# Designing a minibinder against HypA: lecture notes on one design run

## The target, its site and the starting design

The target was the hydrogenase maturation factor HypA from a Verrucomicrobiota bacterium, possibly one domain of the full protein. HypA proteins help deliver nickel to hydrogenase enzymes.

Target sequence: MILHEFSIAQTIVQAVLAELKKVQPSRLVRARIVAGGLHQLVSANLTFAYKVLTKETPAAGSFLSIRRVPITAECRQCHWRGKIRGALFACGRCKSGDIEITGGRELYLDSIEVEQGDPS

The binder was a 65-residue minibinder, numbered, like the target, from the first residue shown.

Starting binder sequence: QEVDLPEEVRERLEEAVRRKRIRYAMFIHRGRVYAIRRRRDPDTGEDYYVLYDGDREVVARPIPQ

Folding the sequences together gives this model.
């Protein structure tokens, strides 16, 4: 059903849990990822998958935020550099299809925060 | 060392000192992994934040009352 987002969420949760092992005991509050546009992630699906996969882990209840990186390209014909908007992968200036994708492939855990947790 | 810190990294540390809420944070800046840990001086009982570049301690900041 949302297999793409679940596969990505599994990788994210693995990275989160590896970081939490460095700070035991821990209660994660926030994790942030950087996600490039080429992954075509639906935020709601990824957030749902993250919630399901963290339910019985030290990351349960934490918030996942997503920093999106646009798809960017450089034209090999006219050397235009810019963002690719929509489905048309072409130079924004000369309309050539002879472009190199220079950004939008990113996918990694960018940060985590663990707060002062236990009032006891 | 401290004077060589990127502006964004220094701002993250200063924000931690102002907010005083985090115990641990990890973040990536320009491909490098940084961490901020809350520590307590065992002699004075005062809290402070330590900034790490990977595993190397770079700077410590006391947390004002």
């Amino acid at each position: 059903m949302i297999l793409h987002e679940f596969s990505i969420a599994q990788t994210i949760v693995q990275a989160v849990l590896a970081e939490l092992k460095k700070v035991q005991p821990s209660r994660l509050v926030r994790a942030r990822i950087v996600a490039g546009g080429l992954h075509q992630l639906v935020s709601a699906n990824l957030t749902f998958a993250y919630k399901v996969l963290t339910k019985e882990t030290p990351a349960a209840g934490s918030f996942l935020s997503i920093r999106r990186v646009p798809i960017t390209a450089e034209c090999r014909q006219c050397h235009w550099r810019g963002k690719i908007r929509g489905a048309l992968f072409a130079c924004g200036r000369c309309k050539s299809g002879d472009i190199e994708i220079t950004g939008g492939r990113e996918l990694y855990l960018d940060s985590i925060e663990v707060e002062q947790g236990d009032p006891s | 060392q401290e004077v060589d810190l990127p502006e964004e990294v220094r701002e993250r540390l200063e924000e931690a000192v102002r907010r005083k809420r985090i115990r641990y944070a990890m973040f990536i800046h320009r491909g490098r992994v940084y961490a901020i840990r809350r520590r307590r001086d065992p002699d004075t009982g005062e809290d402070y934040y330590v900034l790490y570049d990977g595993d190397r301690e770079v700077v410590a900041r006391p947390i004002p009352q």

The site centered on a target strand that included Y108, L109, D110, S111, I112, E113, V114 and E115. Beside it lay E19 and K22 on a target helix, the target loop residue V23, and Q116 just past the strand. This surface was mixed: acidic at E19, D110, E113 and E115, nonpolar at V23, L109, I112 and V114.

The binder met it mainly with its first strand. Backbone hydrogen bonds joined binder residues R23 and Y24 to target V114, M26 to I112, and I28 to D110. The binder's side chains filled in around that backbone pairing.

Both the structures and the outcomes below were computed, by predicting each complex and scoring its binding interface; nothing was measured. Each mutant was compared with the parent, meaning the best design so far, and replaced it only if it scored higher.

## 1. E14D

The substitution E14D shortened an acidic side chain on the binder's first helix. Computed binding was essentially unchanged, and the parent was kept. Neither glutamate nor aspartate made a steady contact with the target. Both carry a negative charge and differ only slightly in length, so a neutral result was unsurprising at a position away from the interface.

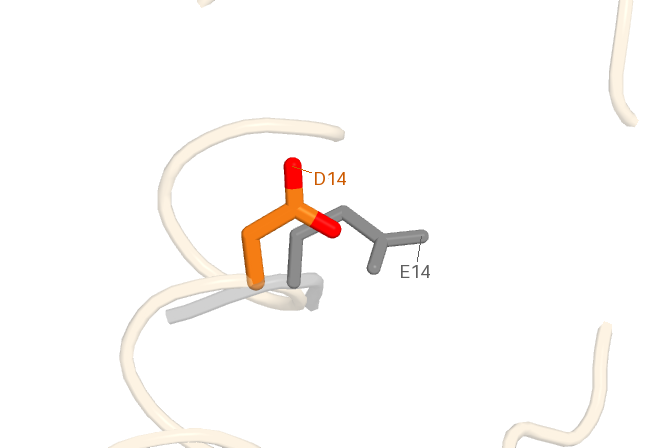
Close-up of E14D, with the old side chain in gray and the new one in orange; no target residue (blue) is close enough to be drawn. Each close-up shows one of several predicted models, with close polar atoms joined by dashes; a bond that most other predictions lack is treated as absent in the text.

## 2. F27L

F27L replaced an aromatic residue in the middle of the binder's first strand with a smaller, nonpolar one. The mutant scored far below the parent, which stayed in place. In the parent, F27 lay against target S111. With leucine, the prediction no longer settled on a reliable placement of the binder, so no new contacts could be read. Leucine is nonpolar too, which suggests that greasiness alone was not enough here and that the size or shape of the ring mattered.

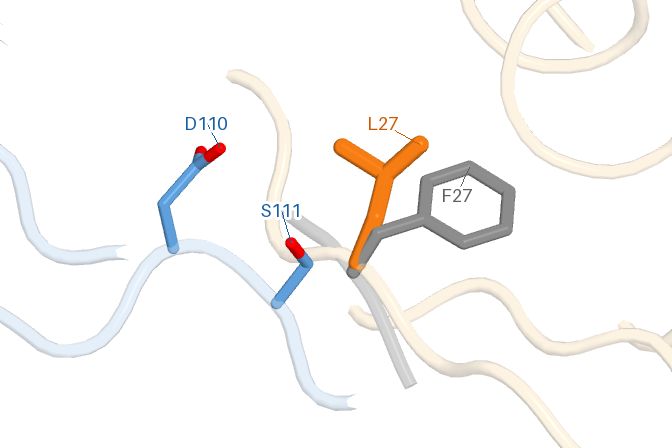
Close-up of F27L, with target residues D110 and S111.

## 3. Y24E

Y24E put a negatively charged side chain in place of a tyrosine on the binder's first strand. Predicted affinity fell sharply, and the parent was retained. Y24 had been the busiest residue in the interface: it hydrogen-bonded to target E19, rested against V23, I112 and V114, and paired through its backbone with V114. The glutamate version had no trustworthy pose. A likely reason is that glutamate lacks the ring that covered the nonpolar residues and brings a negative charge toward E19, which is itself acidic.

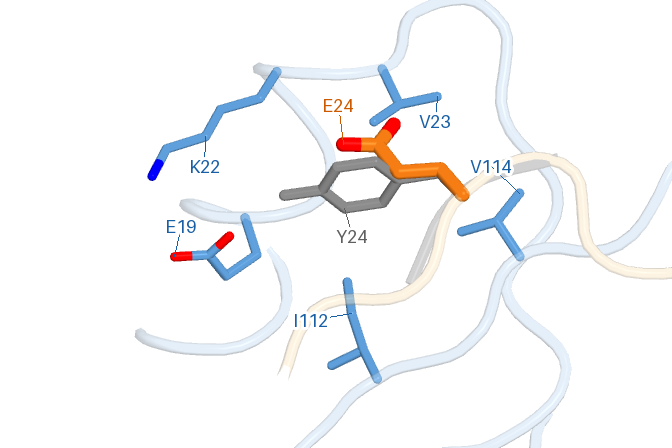
Close-up of Y24E, the variant laid onto the earlier design's pose, with target residues E19, K22, V23, I112 and V114.

## 4. R12Y

R12Y exchanged a positive charge on the binder's first helix for an aromatic side chain. The mutant came out far behind in the prediction, so the parent did not change. This was a puzzle, because R12 sat near target R32, a residue of the same charge, and removing such a clash might have been expected to help. Instead, confidence in the binder's placement was lost. The listed contacts do not explain why.

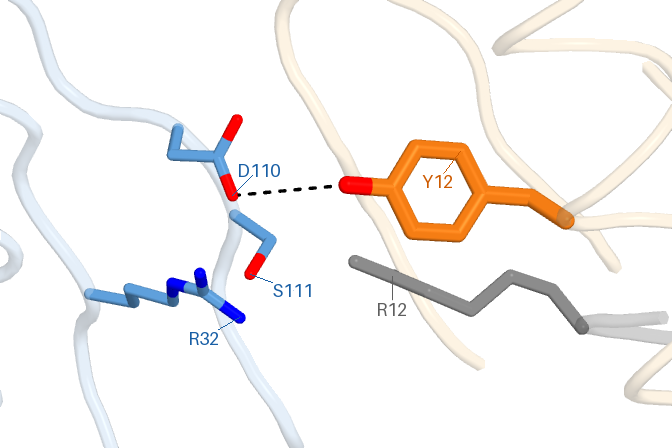
Close-up of R12Y, with target residues R32, D110 and S111.

## 5. E46L

E46L replaced a charged residue with a nonpolar one on the binder's third strand. Computed binding went up plainly, and this mutant became the new parent. Position 46 made no steady contact with the target before or after. Elsewhere, the side chain of binder R23 gained a hydrogen bond to the backbone of target V23, while binder R21 lost its salt bridge with target E115. That mixed exchange does not account for the gain. An effect within the binder itself is possible, but the contacts cannot show it.

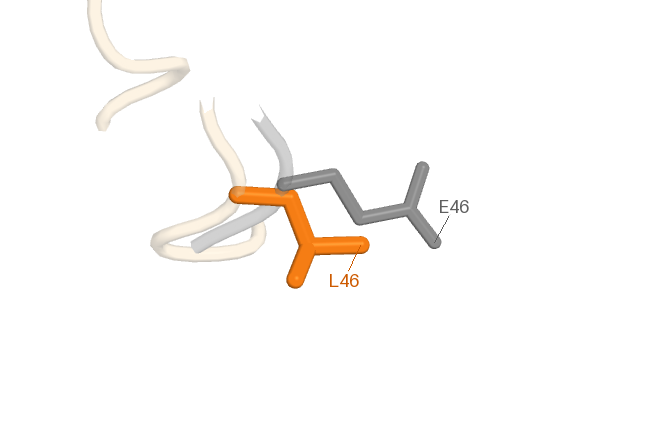
Close-up of E46L; no target residue is close enough to be drawn.

## 6. Y24H

Y24H returned to the central tyrosine, now in the E46L background, and tried a smaller ring that is more polar. The mutant scored far below its parent and was not carried forward. The parent's tyrosine still bonded to target E19 and covered V23, I112 and V114. With histidine, the model gave no dependable arrangement of the two proteins. Histidine keeps an aromatic ring but is smaller and lacks tyrosine's hydroxyl, so it probably could not cover the same surface and reach E19 as well.

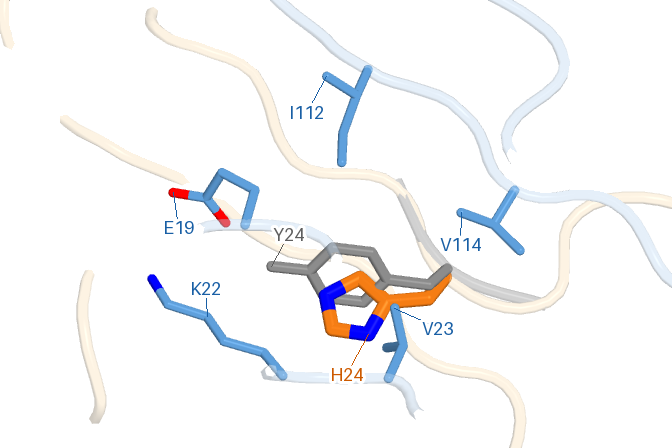
Close-up of Y24H, the variant laid onto the earlier design's pose, with target residues E19, K22, V23, I112 and V114.

## 7. Y24L

Y24L tried a purely nonpolar side chain at the same position. Predicted affinity dropped steeply again, leaving the parent unchanged. Leucine could in principle suit target V23, I112 and V114, but it cannot form a side-chain hydrogen bond to E19. No confident placement emerged, so it is unknown which contacts would have survived. The loss of both the ring and the polar group is a reasonable suspect.

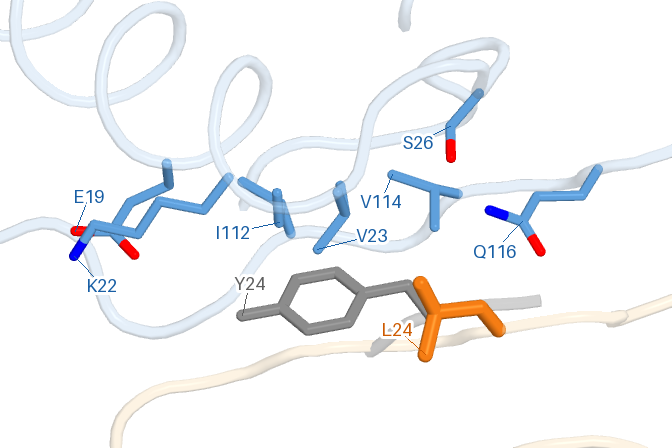
Close-up of Y24L, with target residues E19, K22, V23, S26, I112, V114 and Q116.

## 8. M26K

M26K placed a positive charge where the binder's first strand had a flexible, nonpolar methionine. The result was far worse in the prediction, and the parent stood. M26 had rested against target E19 and L109 while its backbone paired with I112. Lysine might have been attracted to acidic E19, yet the predicted complex lost its definition. The likely cost was a charge placed beside nonpolar L109.

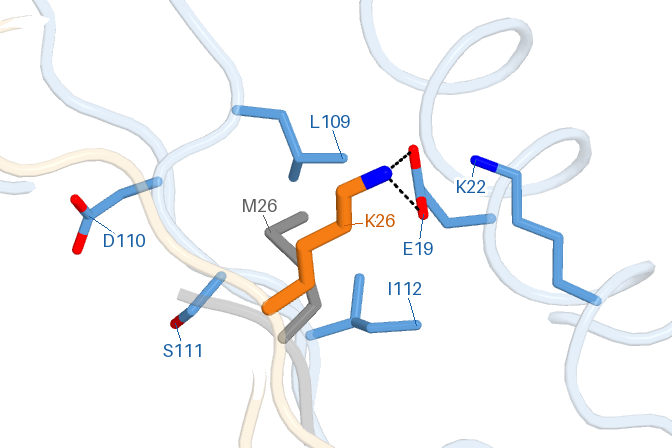
Close-up of M26K, with target residues E19, K22, L109, D110, S111 and I112.

## 9. R19E

R19E reversed a charge near the end of the binder's first helix, from positive to negative. Computed binding fell heavily, so the parent was kept. R19 had no steady target contact in that parent, and the mutant had no reliable pose to compare. Still, the nearby target strand carries E113 and E115, and a new negative charge would probably be repelled by them.

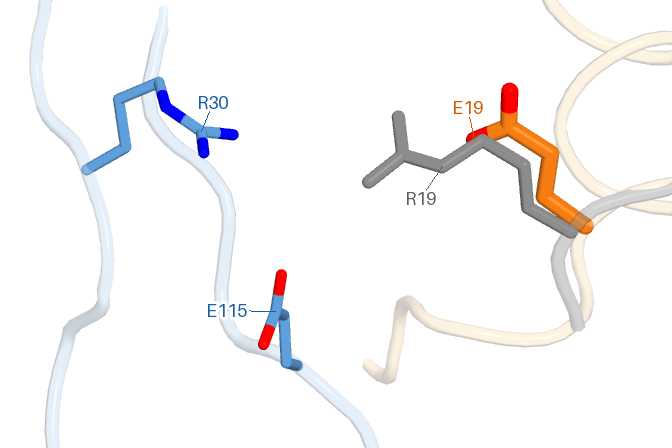
Close-up of R19E, with target residues R30 and E115.

## 10. R23L

R23L removed a positive charge at the start of the binder's first strand and put a nonpolar side chain there. The mutant scored about level with the parent, which remained in use. The arginine side chain had hydrogen-bonded to the backbone of target V23 and P25, and these bonds disappeared. Leucine instead lay against V23, E115 and Q116, and the backbone pairing with V114 survived. Binder R19 and R21 also gained salt bridges, with target E113 and E115 respectively. The new contacts may have offset the lost ones.

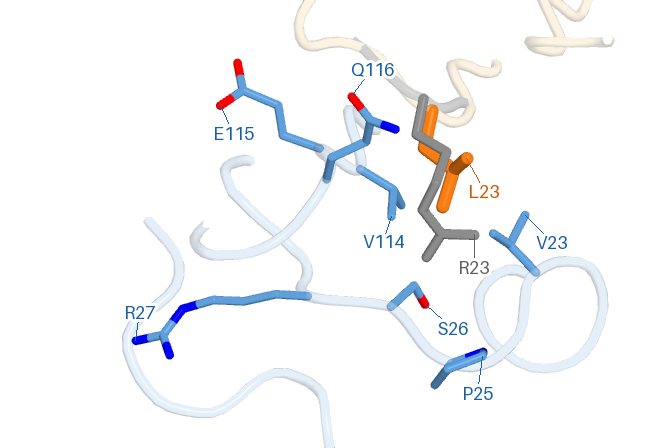
Close-up of R23L, with target residues V23, P25, S26, R27, V114, E115 and Q116.

## 11. F27W

F27W enlarged the aromatic side chain that faced target S111. The mutant landed far behind the parent, which was not replaced. Again the binder could not be placed with confidence. Leucine, smaller and not aromatic, had also failed here, and tryptophan is aromatic but bulkier. Together, the two results suggest that this spot is sensitive to size as well as ring character, and that phenylalanine fits it closely.

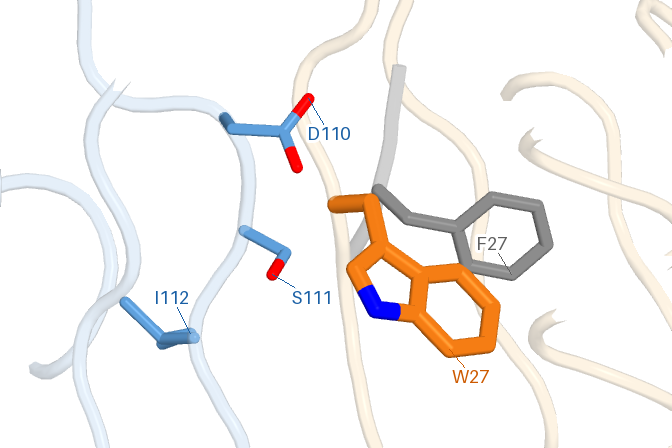
Close-up of F27W, with target residues D110, S111 and I112.

## 12. K20L

K20L swapped a positive charge for a nonpolar side chain in the binder loop just before the first strand. Predicted affinity went down by a large margin, and the parent held. K20 had made only slight contact with target Q116, so little visible was given up, yet the pose became unreliable. The contacts do not explain a loss of this size.

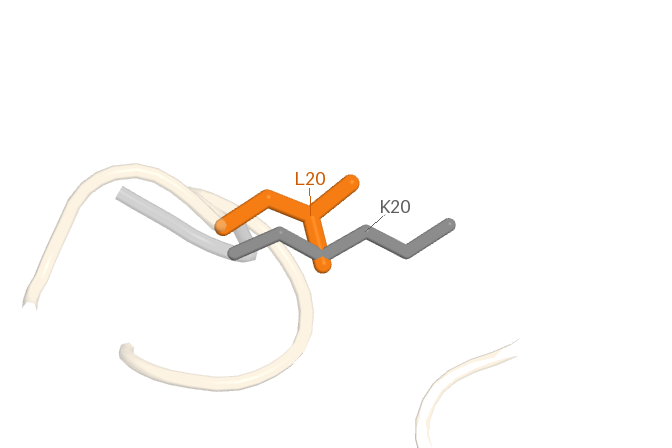
Close-up of K20L; no target residue is close enough to be drawn.

## 13. A25L

A25L lengthened a small nonpolar side chain on the binder's first strand. The mutant came out plainly ahead in the prediction and became the new parent, now carrying both E46L and A25L. Alanine had only grazed target I112 and E113, whereas leucine rested firmly against E113. Binder I22 also settled against E113, and M26 against I112. The larger nonpolar surface probably filled space that alanine had left open.

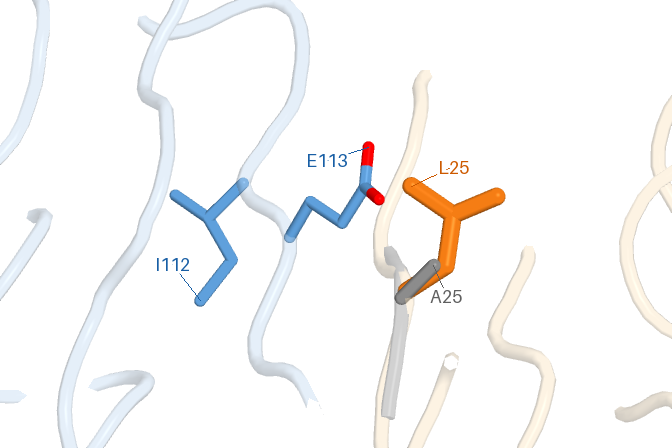
Close-up of A25L, with target residues I112 and E113.

## 14. Y24W

Y24W replaced the central tyrosine with a larger aromatic residue. Computed binding fell far below the parent's, so nothing was carried forward. Tyrosine's contacts with target E19, V23, I112 and V114 were as before; with tryptophan, no pose could be trusted. Tryptophan keeps aromatic character but is bulkier and has no hydroxyl. An aromatic ring by itself, then, did not seem to be enough.

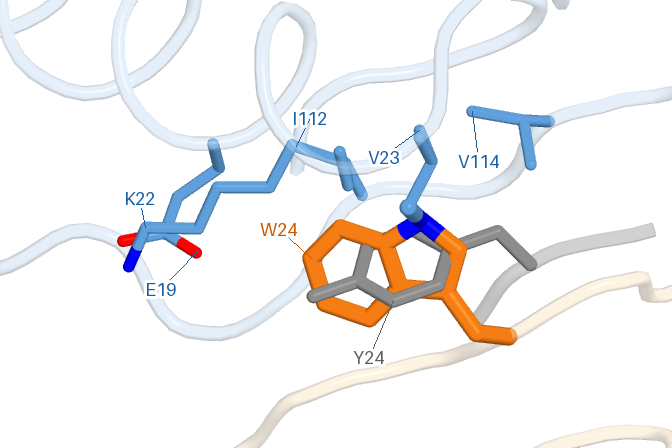
Close-up of Y24W, with target residues E19, K22, V23, I112 and V114.

## 15. R23V

R23V put a compact nonpolar residue at the position where leucine had earlier been neutral. This mutant scored plainly above the parent and replaced it, adding R23V to E46L and A25L. The arginine side chain's hydrogen bonds to the backbone of target Q24 and P25 were lost. Valine kept the backbone pairing with V114 and lay against E115 and Q116, while binder R21 also came to rest against E115. Binder M26 and R38 lost contacts with target I112 and Q116. Since leucine and valine both gave up arginine's side-chain bonds without a predicted penalty, those bonds were probably worth little. The two were tried in different parents, so they cannot be ranked strictly against each other.

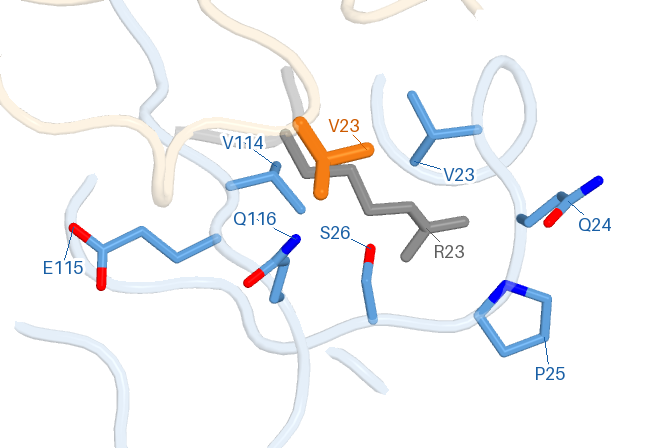
Close-up of R23V, with target residues V23, Q24, P25, S26, V114, E115 and Q116.

## 16. R21L

R21L took a positive charge out of the loop leading into the binder's first strand. The mutant fared far worse in the prediction, and the parent remained. R21 had formed a salt bridge with target E115 and a side-chain hydrogen bond to the backbone of Q116, besides pairing with Q116 through its own backbone. It did sit near target R27, a like charge. Leucine cannot replace the salt bridge, which probably contributed to the loss of a confident pose.

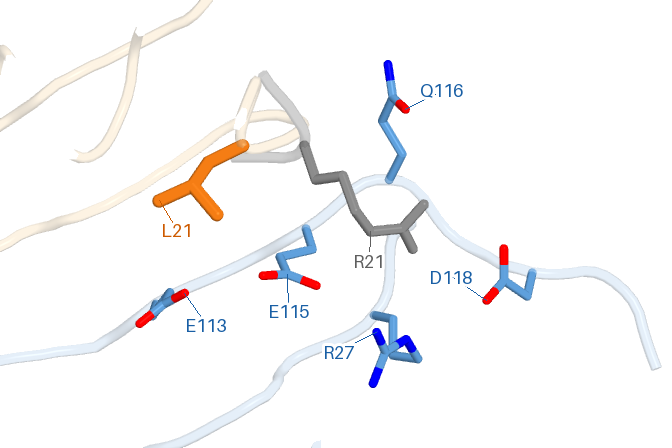
Close-up of R21L, the variant laid onto the earlier design's pose, with target residues R27, E113, E115, Q116 and D118.

## 17. Y24L

Y24L was tested again, this time with E46L, A25L and R23V already present. Predicted affinity still fell far below the parent's, and the parent was kept. Here the complex could be read. Leucine stayed against target V23 and V114 and kept its backbone bond to V114, but the hydrogen bond to E19 and the contact with I112 were gone. Binder M26 moved off L109 and S111 and onto I112, and R37 lost its bond to the backbone of K22. Leucine's smaller size and lack of a polar group plausibly explain the direct losses.

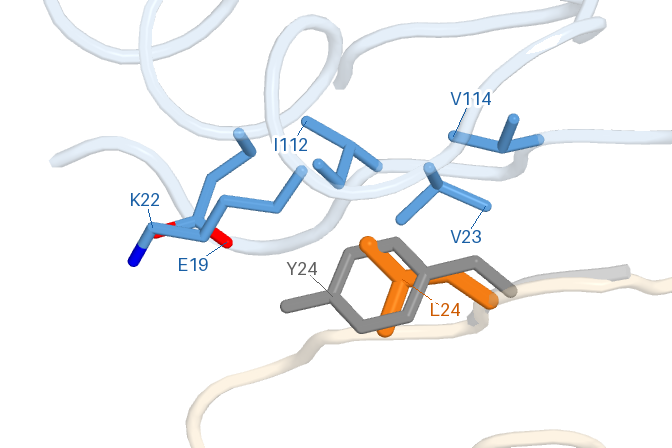
Close-up of Y24L in the later parent, with target residues E19, K22, V23, I112 and V114.

## 18. R37S

R37S shortened a long, charged side chain on the binder's second strand to a small polar one. The mutant scored far below the parent, which was unchanged. R37 had hydrogen-bonded through its side chain to the backbone of target K22; serine made no steady contact at all. Binder V23 gained contact with target V114, and M26 with I112, but this did not compensate. Serine is probably too short to make the arginine's contact.

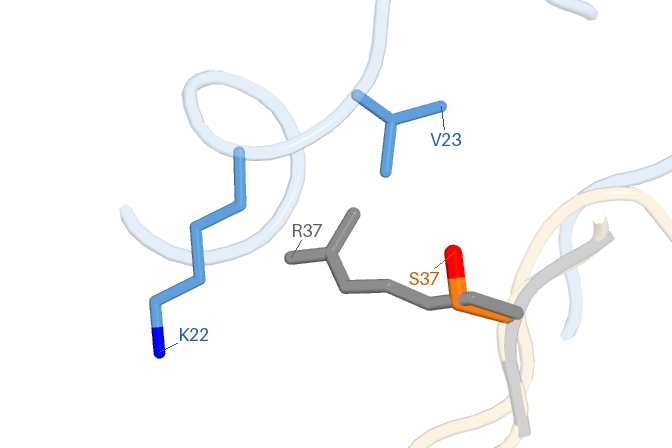
Close-up of R37S, with target residues K22 and V23.

## 19. M26F

M26F exchanged the flexible methionine for a rigid aromatic residue. Computed binding went down, plainly but less drastically than with lysine at this position, and the parent was kept. Phenylalanine held every contact methionine had made, with target E19, L109 and S111, along with the backbone bond to I112, and it added contact with the I112 side chain. The contacts therefore do not explain the drop, and more contact did not mean a better score.

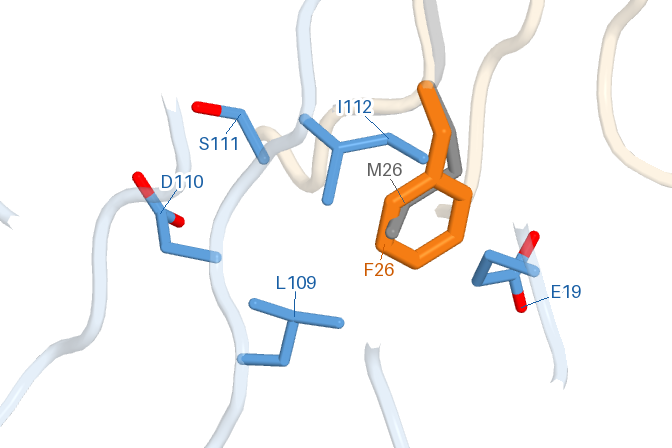
Close-up of M26F, with target residues E19, L109, D110, S111 and I112.

## The best design

The best design was the parent that entered the last comparison. It carried E46L, A25L and R23V, and it scored far above the starting design in the prediction, with a confidently modelled interface.

Final binder sequence: QEVDLPEEVRERLEEAVRRKRIVYLMFIHRGRVYAIRRRRDPDTGLDYYVLYDGDREVVARPIPQ

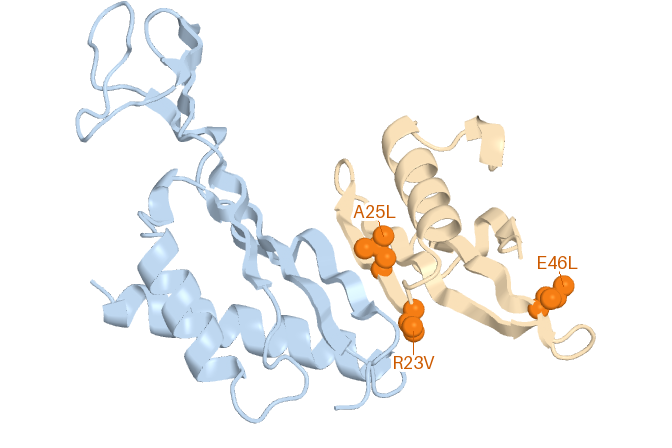
The whole final complex, with the target in pale blue, the binder in pale orange, and the side chains that differ from the start as orange spheres.

## What this target wants from a binder

The predictions favor a binder strand that pairs through its backbone with target V114, I112 and D110, carrying side chains matched to each neighbor. Position 24 was the most demanding. Tyrosine touched target V23, I112 and V114 while bonding to E19, and glutamate, histidine, leucine and tryptophan all scored far worse. A side chain that is both aromatic and able to hydrogen-bond is the safest reading.

Position 27 favored phenylalanine over both leucine and tryptophan. Position 26 favored methionine: lysine was much worse and phenylalanine moderately so. At position 25, leucine was predicted to do better than alanine, with more contact on target E113. Position 23 did not need arginine, since leucine was neutral and valine was better, each in its own parent.

Around this strand, positive charge appeared useful. Arginine at 21 and 19 faced acidic E115 and E113 in the final model, and arginine at 37 reached the backbone of K22. Removing the charge at 21 or 37, or reversing it at 19, was strongly disfavored. Arginine at 12 and lysine at 20 also seemed worth keeping, though their contacts do not show why.

Leucine at 46 was favored without touching the target, a reminder that helpful changes can lie outside the interface. Position 14, also without contact, tolerated a conservative swap.

What the predictions advise against is adding negative charge near E19, E113 or E115, placing a charge beside L109, and resizing the side chains at 24 and 27. Most of these lessons rest on one or a few substitutions, and all of them remain predictions until binding is tested.